Nanobody design against a response regulatory domain-containing protein

The target was a response regulatory domain-containing protein from unclassified Candidatus Omnitrophota.

Target sequence: MKAKILIIDDSADFRAQVKEYFKMHDLDVETFEAGTAEMGVAKASCVRPDIVLMDIHLPHGNGLEATKYIKEENPDCDVIVLTMLDVEVFRQAAQNAAVTDFIGKSEIYERLLPSVERCLRTVKNKK

Starting nanobody, numbered sequentially along the chain: QVQLAESGGGLVQAGGSLRLSCAASGRLSDDWLLGWFRQAPGKERDFVAGITWKDDETYYADSVKGRFTITRDNYKNTLYLQMDSLKPEDTAVYYCKGINAGGFRDKIEQVWGQGTLVTVSS

Folding the sequences together gives this model.
């Protein structure tokens, strides 16, 4: 079975770029999308993704709160936070949400694929 | 309270088609996600297809893409699953689920239907 990745970000263009980036690197994953934290939580409950890519700067400012909820319902889900904001400003808050990795959106082409691949190796070992 | 009732299951030959219905009673607001799940004998319940109530965005498991189509009728408050090119491995009890996460900080409302059996013979 393919690993499942849920992308939670309010920008449809950004979500499309991430999906294309995965396709360009032949990452064999099933992708799902949500444009709000609320729909992201609902889809995570339905789909039970292995990895969530979470934009912390969502409408209503509730991405870290959504992360905590997703991890409580499914502790095996890896959550990778993506942010346009200064990573150091949010680092302490992300620790409390049990975030697997914290990546600036300007760093995606350097850091996202390695982080996802690490998570995918962990998923296979847990199954 | 929202309640869901599935119908339309039955026996069909491989390669055939079947359409499932899920009638919802109660109000479905913009924060609802509705979907279909299935449970094959001895297996866990798996996601099949979902649709957002607000935007009609549809999402499918890879195993059914191109063969199954989820739709809804707002007037009838009903969710549908059109299943084409059926295979024996599609044999399962199919469940309708609704989830409202508009207030996930509070209580998430989740509702399941009773299930309808689909058997695909070779």
């Amino acid at each position: 079975m393919k690993a499942k990745i849920l992308i939670i970000d309010d920008s449809a263009d950004f979500r499309a770029q991430v999906k294309e980036y995965f396709k360009m690197h032949d990452l064999d994953v099933e992708t799902f999308e949500a444009g709000t934290a609320e729909m992201g939580v609902a889809k995570a409950s339905c789909v039970r993704p292995d990895i969530v890519l979470m934009d912390i700067h969502l409408p209503h400012g509730n991405g870290l709160e959504a992360t905590k909820y997703i991890k409580e319902e499914n502790p095996d889900c890896d959550v990778i936070v993506l942010t346009m904001l200064d990573v150091e400003v949010f680092r302490q808050a992300a620790q409390n949400a049990a975030v697997t990795d914290f990546i600036g959106k300007s760093e995606i082409y350097e850091r996202l694929l390695p982080s996802v691949e690490r998570c995918l190796r962990t998923v296979k070992n847990k199954k | 309270q929202v309640q869901l009732a599935e119908s339309g299951g039955g026996l069909v030959q491989a390669g055939g088609s079947l359409r499932l219905s899920c009638a919802a009673s109660g109000r479905l607001s913009d924060d609802w996600l509705l979907g279909w799940f299935r449970q094959a004998p001895g297996k866990e319940r798996d996601f099949v297809a979902g649709i957002t109530w607000k935007d009609d965005e549809t999402y499918y498991a890879d195993s059914v893409k191109g063969r199954f189509t989820i739709t809804r009728d707002n007037y009838k408050n009903t969710l549908y699953l059109q299943m084409d090119s059926l295979k024996p491995e599609d044999t399962a009890v199919y469940y309708c689920k609704g989830i409202n996460a508009g207030g996930f900080r509070d209580k998430i409302e989740q509702v399941w239907g009773q299930g309808t059996l689909v058997t695909v013979s070779s």

All structures, and the effect of every replacement, came from computational prediction rather than measurement.

1. Thr52→Glu, in the binder's CDR2, was predicted to bind better than the starting design. Threonine had rested against target Met39; glutamate kept that contact and reached target Lys43 to form a salt bridge, which binder Glu57 gave up. Position 52 may have been the better place from which to pair with this lysine. The mutant became the reference, the design on which further replacements were made and judged.

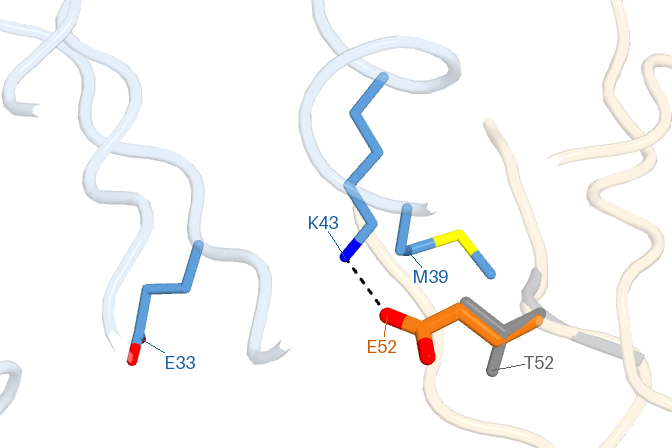
Thr52→Glu, with the old side chain gray, the new one orange, and target Glu33, Met39 and Lys43 blue. Only one of the repeated predictions is pictured each time, with dashes for its possible hydrogen bonds; the text follows the consensus of the predictions, so the two can differ.

2. Leu33→Phe + Phe104→Asp was computed to be strongly unfavorable and was discarded. In CDR1, Leu33 had touched target Met39, Ala42 and Lys43, while in CDR3, Phe104 had lain against target Glu38, Val41, Asn62, Glu65 and Ala66. The mutant could not be placed reliably. A carboxylate between two glutamates plausibly caused repulsion, although either replacement could have contributed.

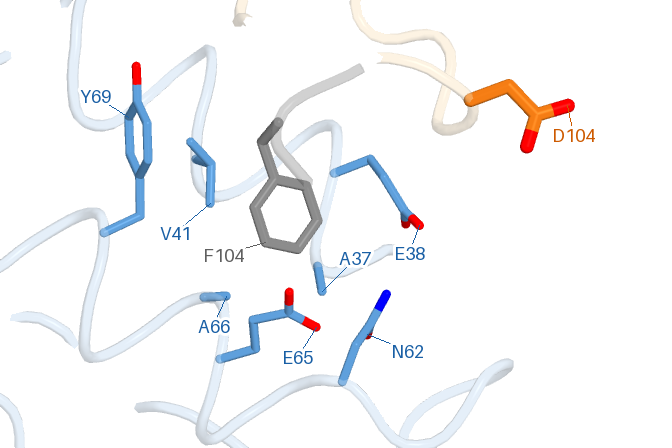
Phe104→Asp superimposed on the reference pose, near target Glu38, Val41 and Glu65.

3. With Arg105→Tyr in CDR3, the nanobody was predicted to bind worse, so arginine stayed. Arginine had touched target Glu65, whereas tyrosine spread across target Ala37, Glu38, Val41, Glu65, Ala66 and Tyr69. Meanwhile binder Phe104 lost its hold on Val41, Glu65 and Ala66. The neighboring rings apparently competed for one patch.

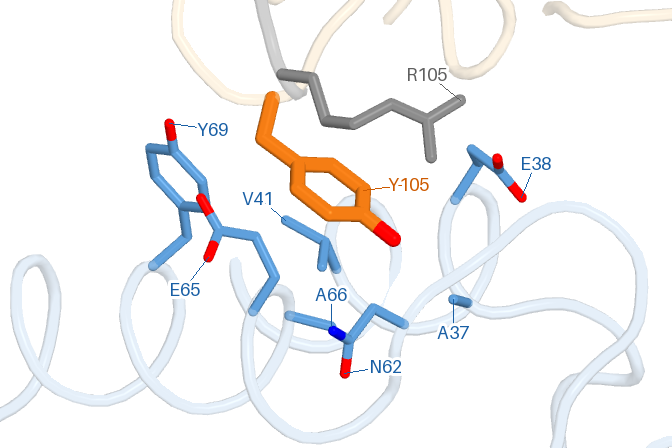
Arg105→Tyr beside target Glu38, Val41, Glu65 and Tyr69.

4. Phe104→Tyr + Ile108→Leu, both in CDR3, was computed to be favorable and became the reference. Tyrosine retained target Glu38, Val41 and Ala66, exchanging Asn62 and Glu65 for Tyr69. Binder residue 108 shifted from target Tyr69 to Val41. The two side chains may have shared this helical surface more comfortably, but their effects were not separated here.

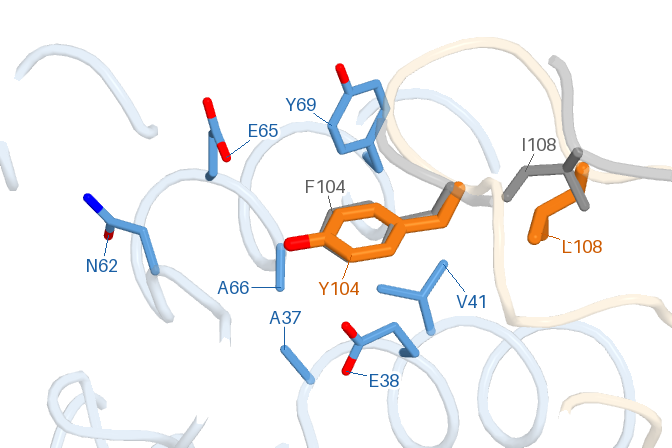
Phe104→Tyr + Ile108→Leu with target Glu38, Val41, Ala66 and Tyr69.

5. Tyr59→Val + Ala101→Glu + Arg105→Gln was predicted to bind far worse and was dropped. Binder Tyr59 had contacted target Phe32 and Lys43, Ala101 had sat against target Glu38 and Met39, and Arg105 had formed a salt bridge with target Glu65. No dependable binding arrangement emerged. Reduced packing at 59, an acid beside Glu38 and the missing positive charge at 105 were all possible causes.

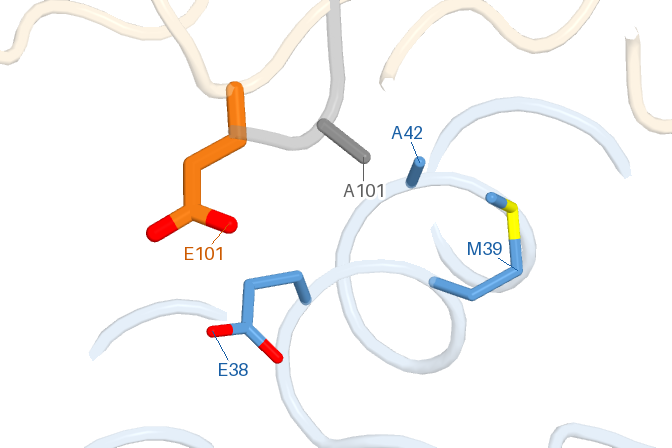
Ala101→Glu overlaid on the reference pose, with target Glu38, Met39 and Ala42.

6. For Asp31→Tyr + Glu52→Lys, the computed effect was highly unfavorable, and the reference stood. Asp31 in CDR1 had only grazed target Met39, but Glu52 had both contacted Met39 and paired with target Lys43. The mutant's position on the target was uncertain. Reversing the charge at 52 would have set lysine against lysine, a likely penalty, although the bulky tyrosine could not be excluded as a cause.

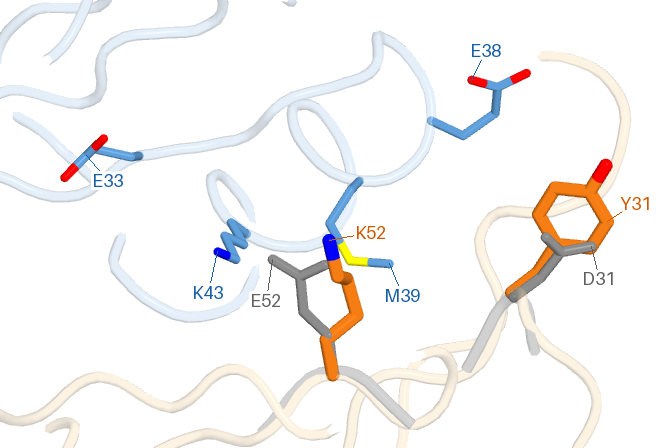
Asp31→Tyr + Glu52→Lys placed on the reference pose, near target Glu33, Glu38, Met39 and Lys43.

7. Leu28→Ile + Lys107→Gly + Gln110→Lys was predicted to bind better, and all three replacements were carried forward. Neither position 28 in CDR1 nor 107 in CDR3 made a lasting target contact, before or after. In CDR3, Lys110 preserved glutamine's hydrogen bond to target Ser45 and added a salt bridge to target Glu73, while binder Leu108 gained target Ala42. The new charge pair was the most visible difference, but the gain could equally have come from altered loop shape.

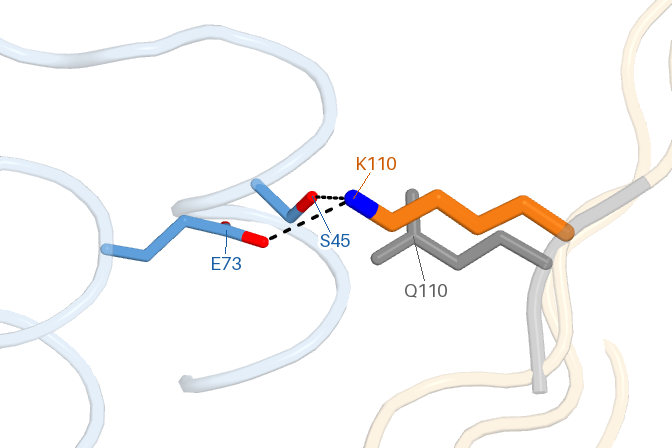
Gln110→Lys beside target Ser45 and Glu73.

8. Tyr104→Arg + Arg105→Tyr + Leu108→Ile gave a mutant predicted to bind much worse, which was set aside. The first two positions roughly traded roles: Arg104 took over the salt bridge to target Glu65, and Tyr105 covered the patch around target Glu38, Val41 and Tyr69. Residue 108 kept target Val41 but lost Ala42, and binder Ala101 lost target Glu38. Similar contacts made from different loop positions may have required a less suitable backbone shape.

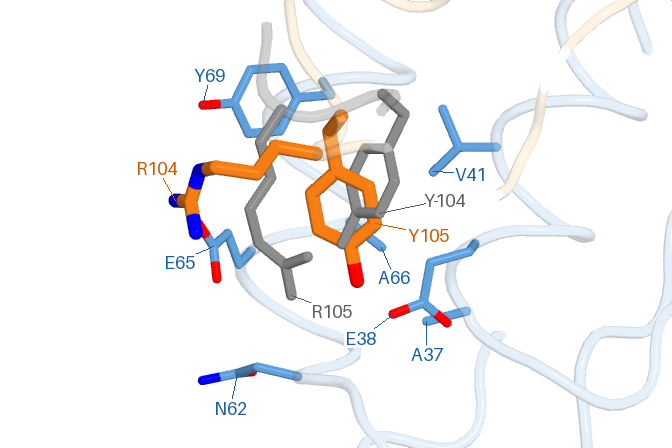
Tyr104→Arg + Arg105→Tyr among target Glu38, Val41, Glu65 and Tyr69.

9. The CDR2 pair Lys54→Arg + Tyr59→Leu was computed to be favorable and supplied the new reference. Neither residue at 54 engaged the target consistently, and leucine at 59 met the same target residues as tyrosine, Phe32 and Lys43. Leucine was chemically suited to an aromatic ring and a lysine's hydrocarbon stem, but the unchanged contacts did not explain the gain.

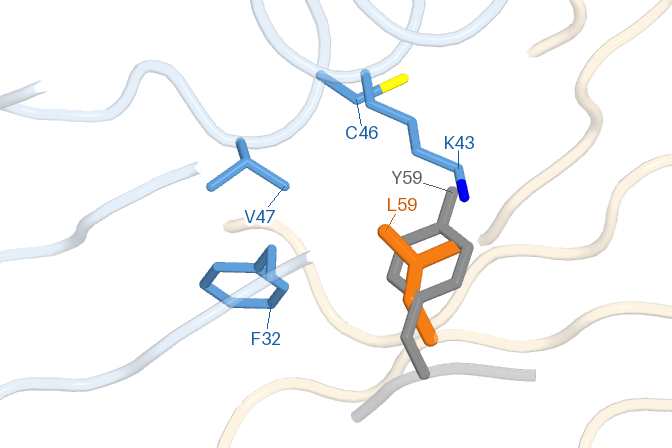
Tyr59→Leu with target Phe32, Lys43, Cys46 and Val47.

10. Asp31→Thr + Leu33→Phe was predicted to bind worse and was not kept. Position 31 still only brushed target Met39. Phenylalanine retained leucine's contacts with target Ala42 and Lys43 and added Met39 and Cys46, but binder Ala101 lost Met39. The larger ring possibly crowded this part of the interface, so additional contacts did not necessarily mean a better fit.

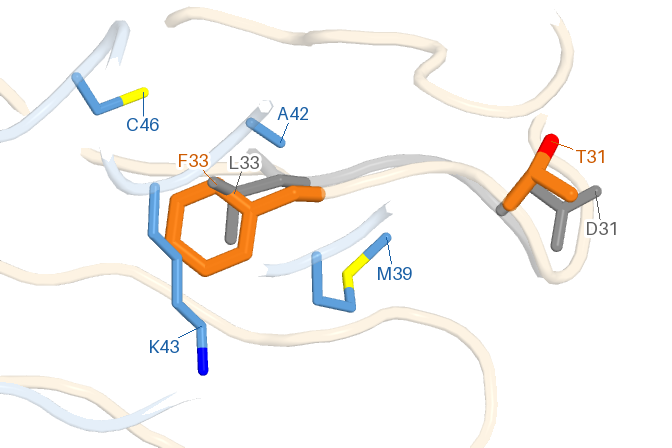
Asp31→Thr + Leu33→Phe facing target Met39, Ala42, Lys43 and Cys46.

11. Leu33→Asp + Leu59→Trp was computed to be very unfavorable, and both leucines remained. Aspartate left target Ala42 and Lys43 and touched only Met39, which binder Ala101 again lost. Tryptophan kept the contacts with target Phe32 and Lys43. Placing a charge where leucine had packed was a plausible cost, though the extra bulk at 59 may also have mattered.

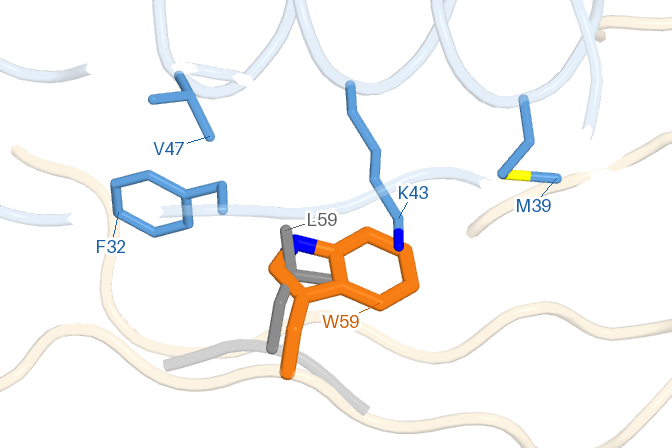
Leu59→Trp near target Phe32, Met39, Lys43 and Val47.

12. Leu33→Tyr alone was predicted to bind far worse and was rejected. Tyrosine reached target Met39 and Cys46 and kept Lys43, but lost leucine's contact with Ala42. A new contact between binder Phe47 and target Phe32 did not compensate. This mutant isolated position 33 as sensitive, suggesting that the helix face around Ala42 suited a moderately sized aliphatic group better than a large ring.

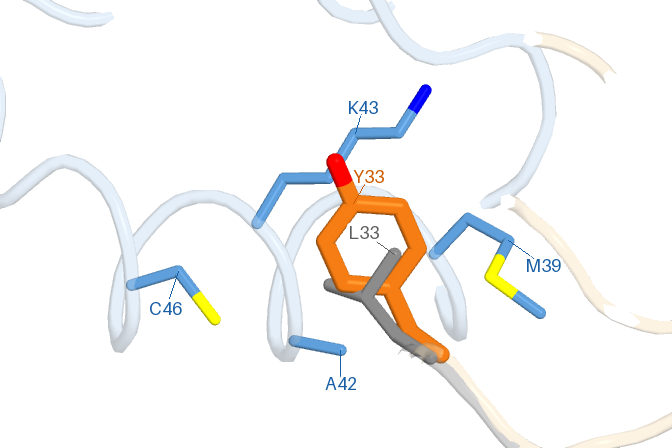
Leu33→Tyr against target Met39, Ala42, Lys43 and Cys46.

13. Tyr104→Phe left predicted binding about the same, and the reference kept tyrosine. Phenylalanine held target Glu38, Val41 and Tyr69 and added Glu65 and Ala66. Binder Leu108 gained packing and a backbone hydrogen bond with target Tyr69, while binder Ala101 and Arg105 lost some packing. The hydroxyl thus seemed dispensable, hinting that Leu108 had mattered in mutant 4, although the surrounding sequence had since changed.

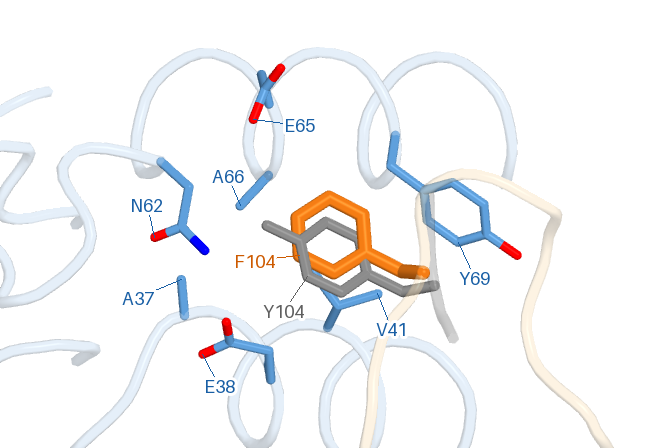
Tyr104→Phe with target Glu38, Val41, Glu65, Ala66 and Tyr69.

14. Tyr104→Asn was computed to be unfavorable and was not adopted. Where the ring had covered target Glu38, Val41 and Tyr69, the small polar amide found no stable partner. Binder Arg105 also lost its contacts with target Glu65 and Tyr69, including the salt bridge. A ring at 104 probably both filled the patch and helped position its neighbor.

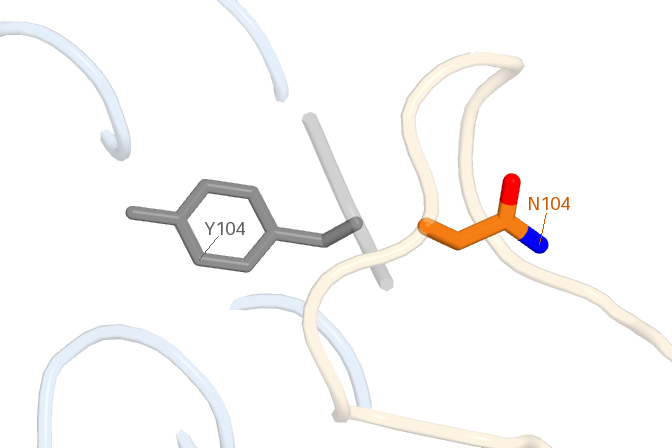
Tyr104→Asn, with the reference binder overlaid on the mutant's pose and no target residue near enough to draw.

15. Tyr104→Phe + Lys110→Gln was computed to be roughly neutral, leaving the reference unchanged. The contacts around 104 shifted as in mutant 13. Glutamine lost the salt bridge to target Glu73 and only skimmed Ser45, to which lysine had hydrogen bonded. Since Tyr104→Phe alone had also been neutral, these polar contacts appeared to contribute little, a reason not to credit Lys110 alone for mutant 7.

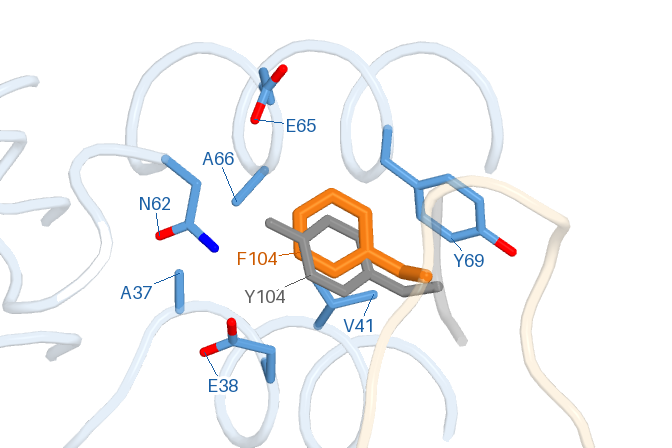
Tyr104→Phe beside target Ala37, Glu38, Val41, Glu65 and Tyr69.

16. With Leu33→Val + Arg105→Ile + Leu108→Phe, binding was predicted to be much worse, and none was retained. Binder Leu33 had contacted target Ala42 and Lys43, and Leu108 had met target Val41. Arg105 had made a salt bridge to target Glu65 and a backbone hydrogen bond to target Tyr69. No trustworthy complex was obtained, so shorter reach at 33, lost charge at 105 and added bulk at 108 could not be told apart.

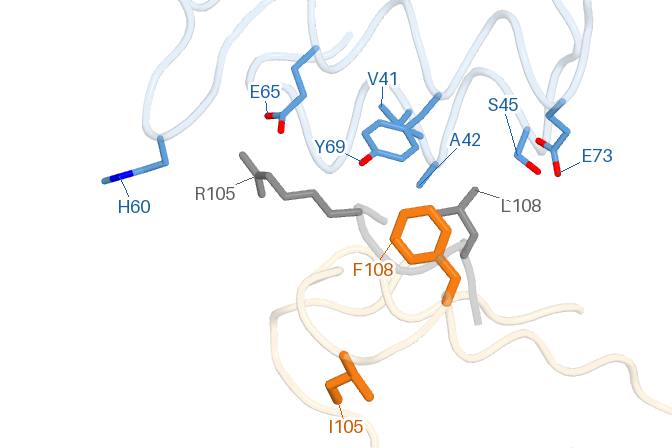
Arg105→Ile + Leu108→Phe superimposed on the reference pose, near target Val41, Ala42, Glu65 and Tyr69.

17. Ile99→Val in CDR3 made little difference to predicted binding, and isoleucine stayed. Valine, one carbon smaller, kept the contact with target Ala42 but no longer reached Cys46. That lost contact was apparently of minor importance.

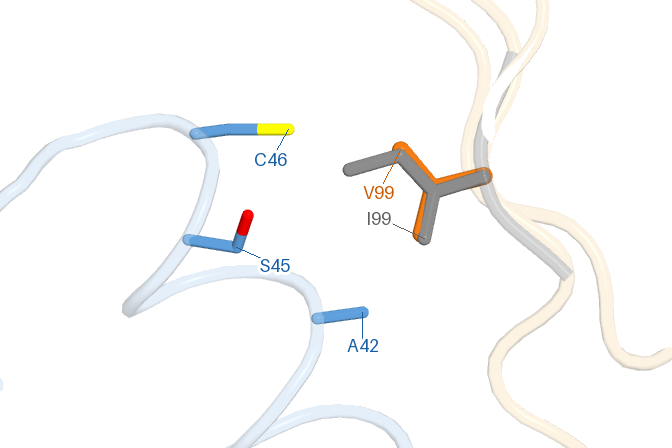
Ile99→Val next to target Ala42, Ser45 and Cys46.

The best design was mutant 9, which had a confidently modelled interface and was predicted to bind far better than the start. It carried Leu28→Ile + Thr52→Glu + Lys54→Arg + Tyr59→Leu + Phe104→Tyr + Lys107→Gly + Ile108→Leu + Gln110→Lys.

Final sequence: QVQLAESGGGLVQAGGSLRLSCAASGRISDDWLLGWFRQAPGKERDFVAGIEWRDDETLYADSVKGRFTITRDNYKNTLYLQMDSLKPEDTAVYYCKGINAGGYRDGLEKVWGQGTLVTVSS

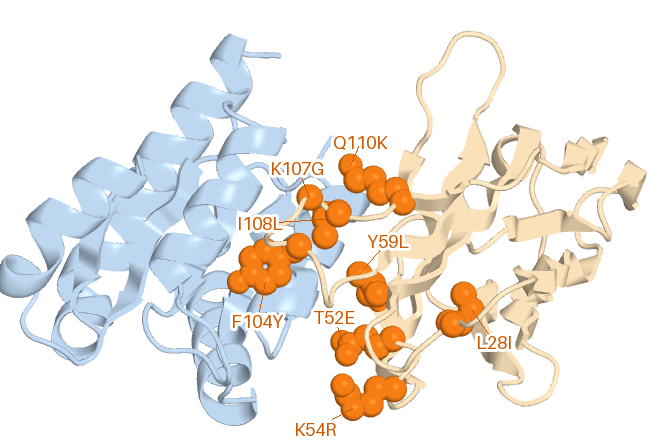
The final complex, with the target pale blue, the binder pale orange and side chains differing from the start as orange spheres.

Overall, the predictions favored well-sized nonpolar groups on the target's helices, flanked by complementary charges. The clearest preferences were leucine at binder position 33 against target Ala42 and Lys43, glutamate at 52 beside target Lys43, tyrosine or phenylalanine at 104 over target Glu38, Val41 and Tyr69, and arginine at 105 beside target Glu65. Leucines at 59 and 108, facing target Phe32 and Val41 respectively, belonged to favorable combinations but were never tested alone. Position 99 tolerated valine, and 110 tolerated glutamine. In the binder's framework, Phe37 and Phe47 covered the target's Cys46 and Val47 patch and Asp62 paired with target Lys2, though none of these was varied.

The predictions disfavored tyrosine at 33, a competing ring at 105 and a small polar residue at 104. On the less direct evidence of combined replacements, they also argued against phenylalanine or aspartate at 33, lysine at 52, and acids at 101 or 104 near the target's glutamates.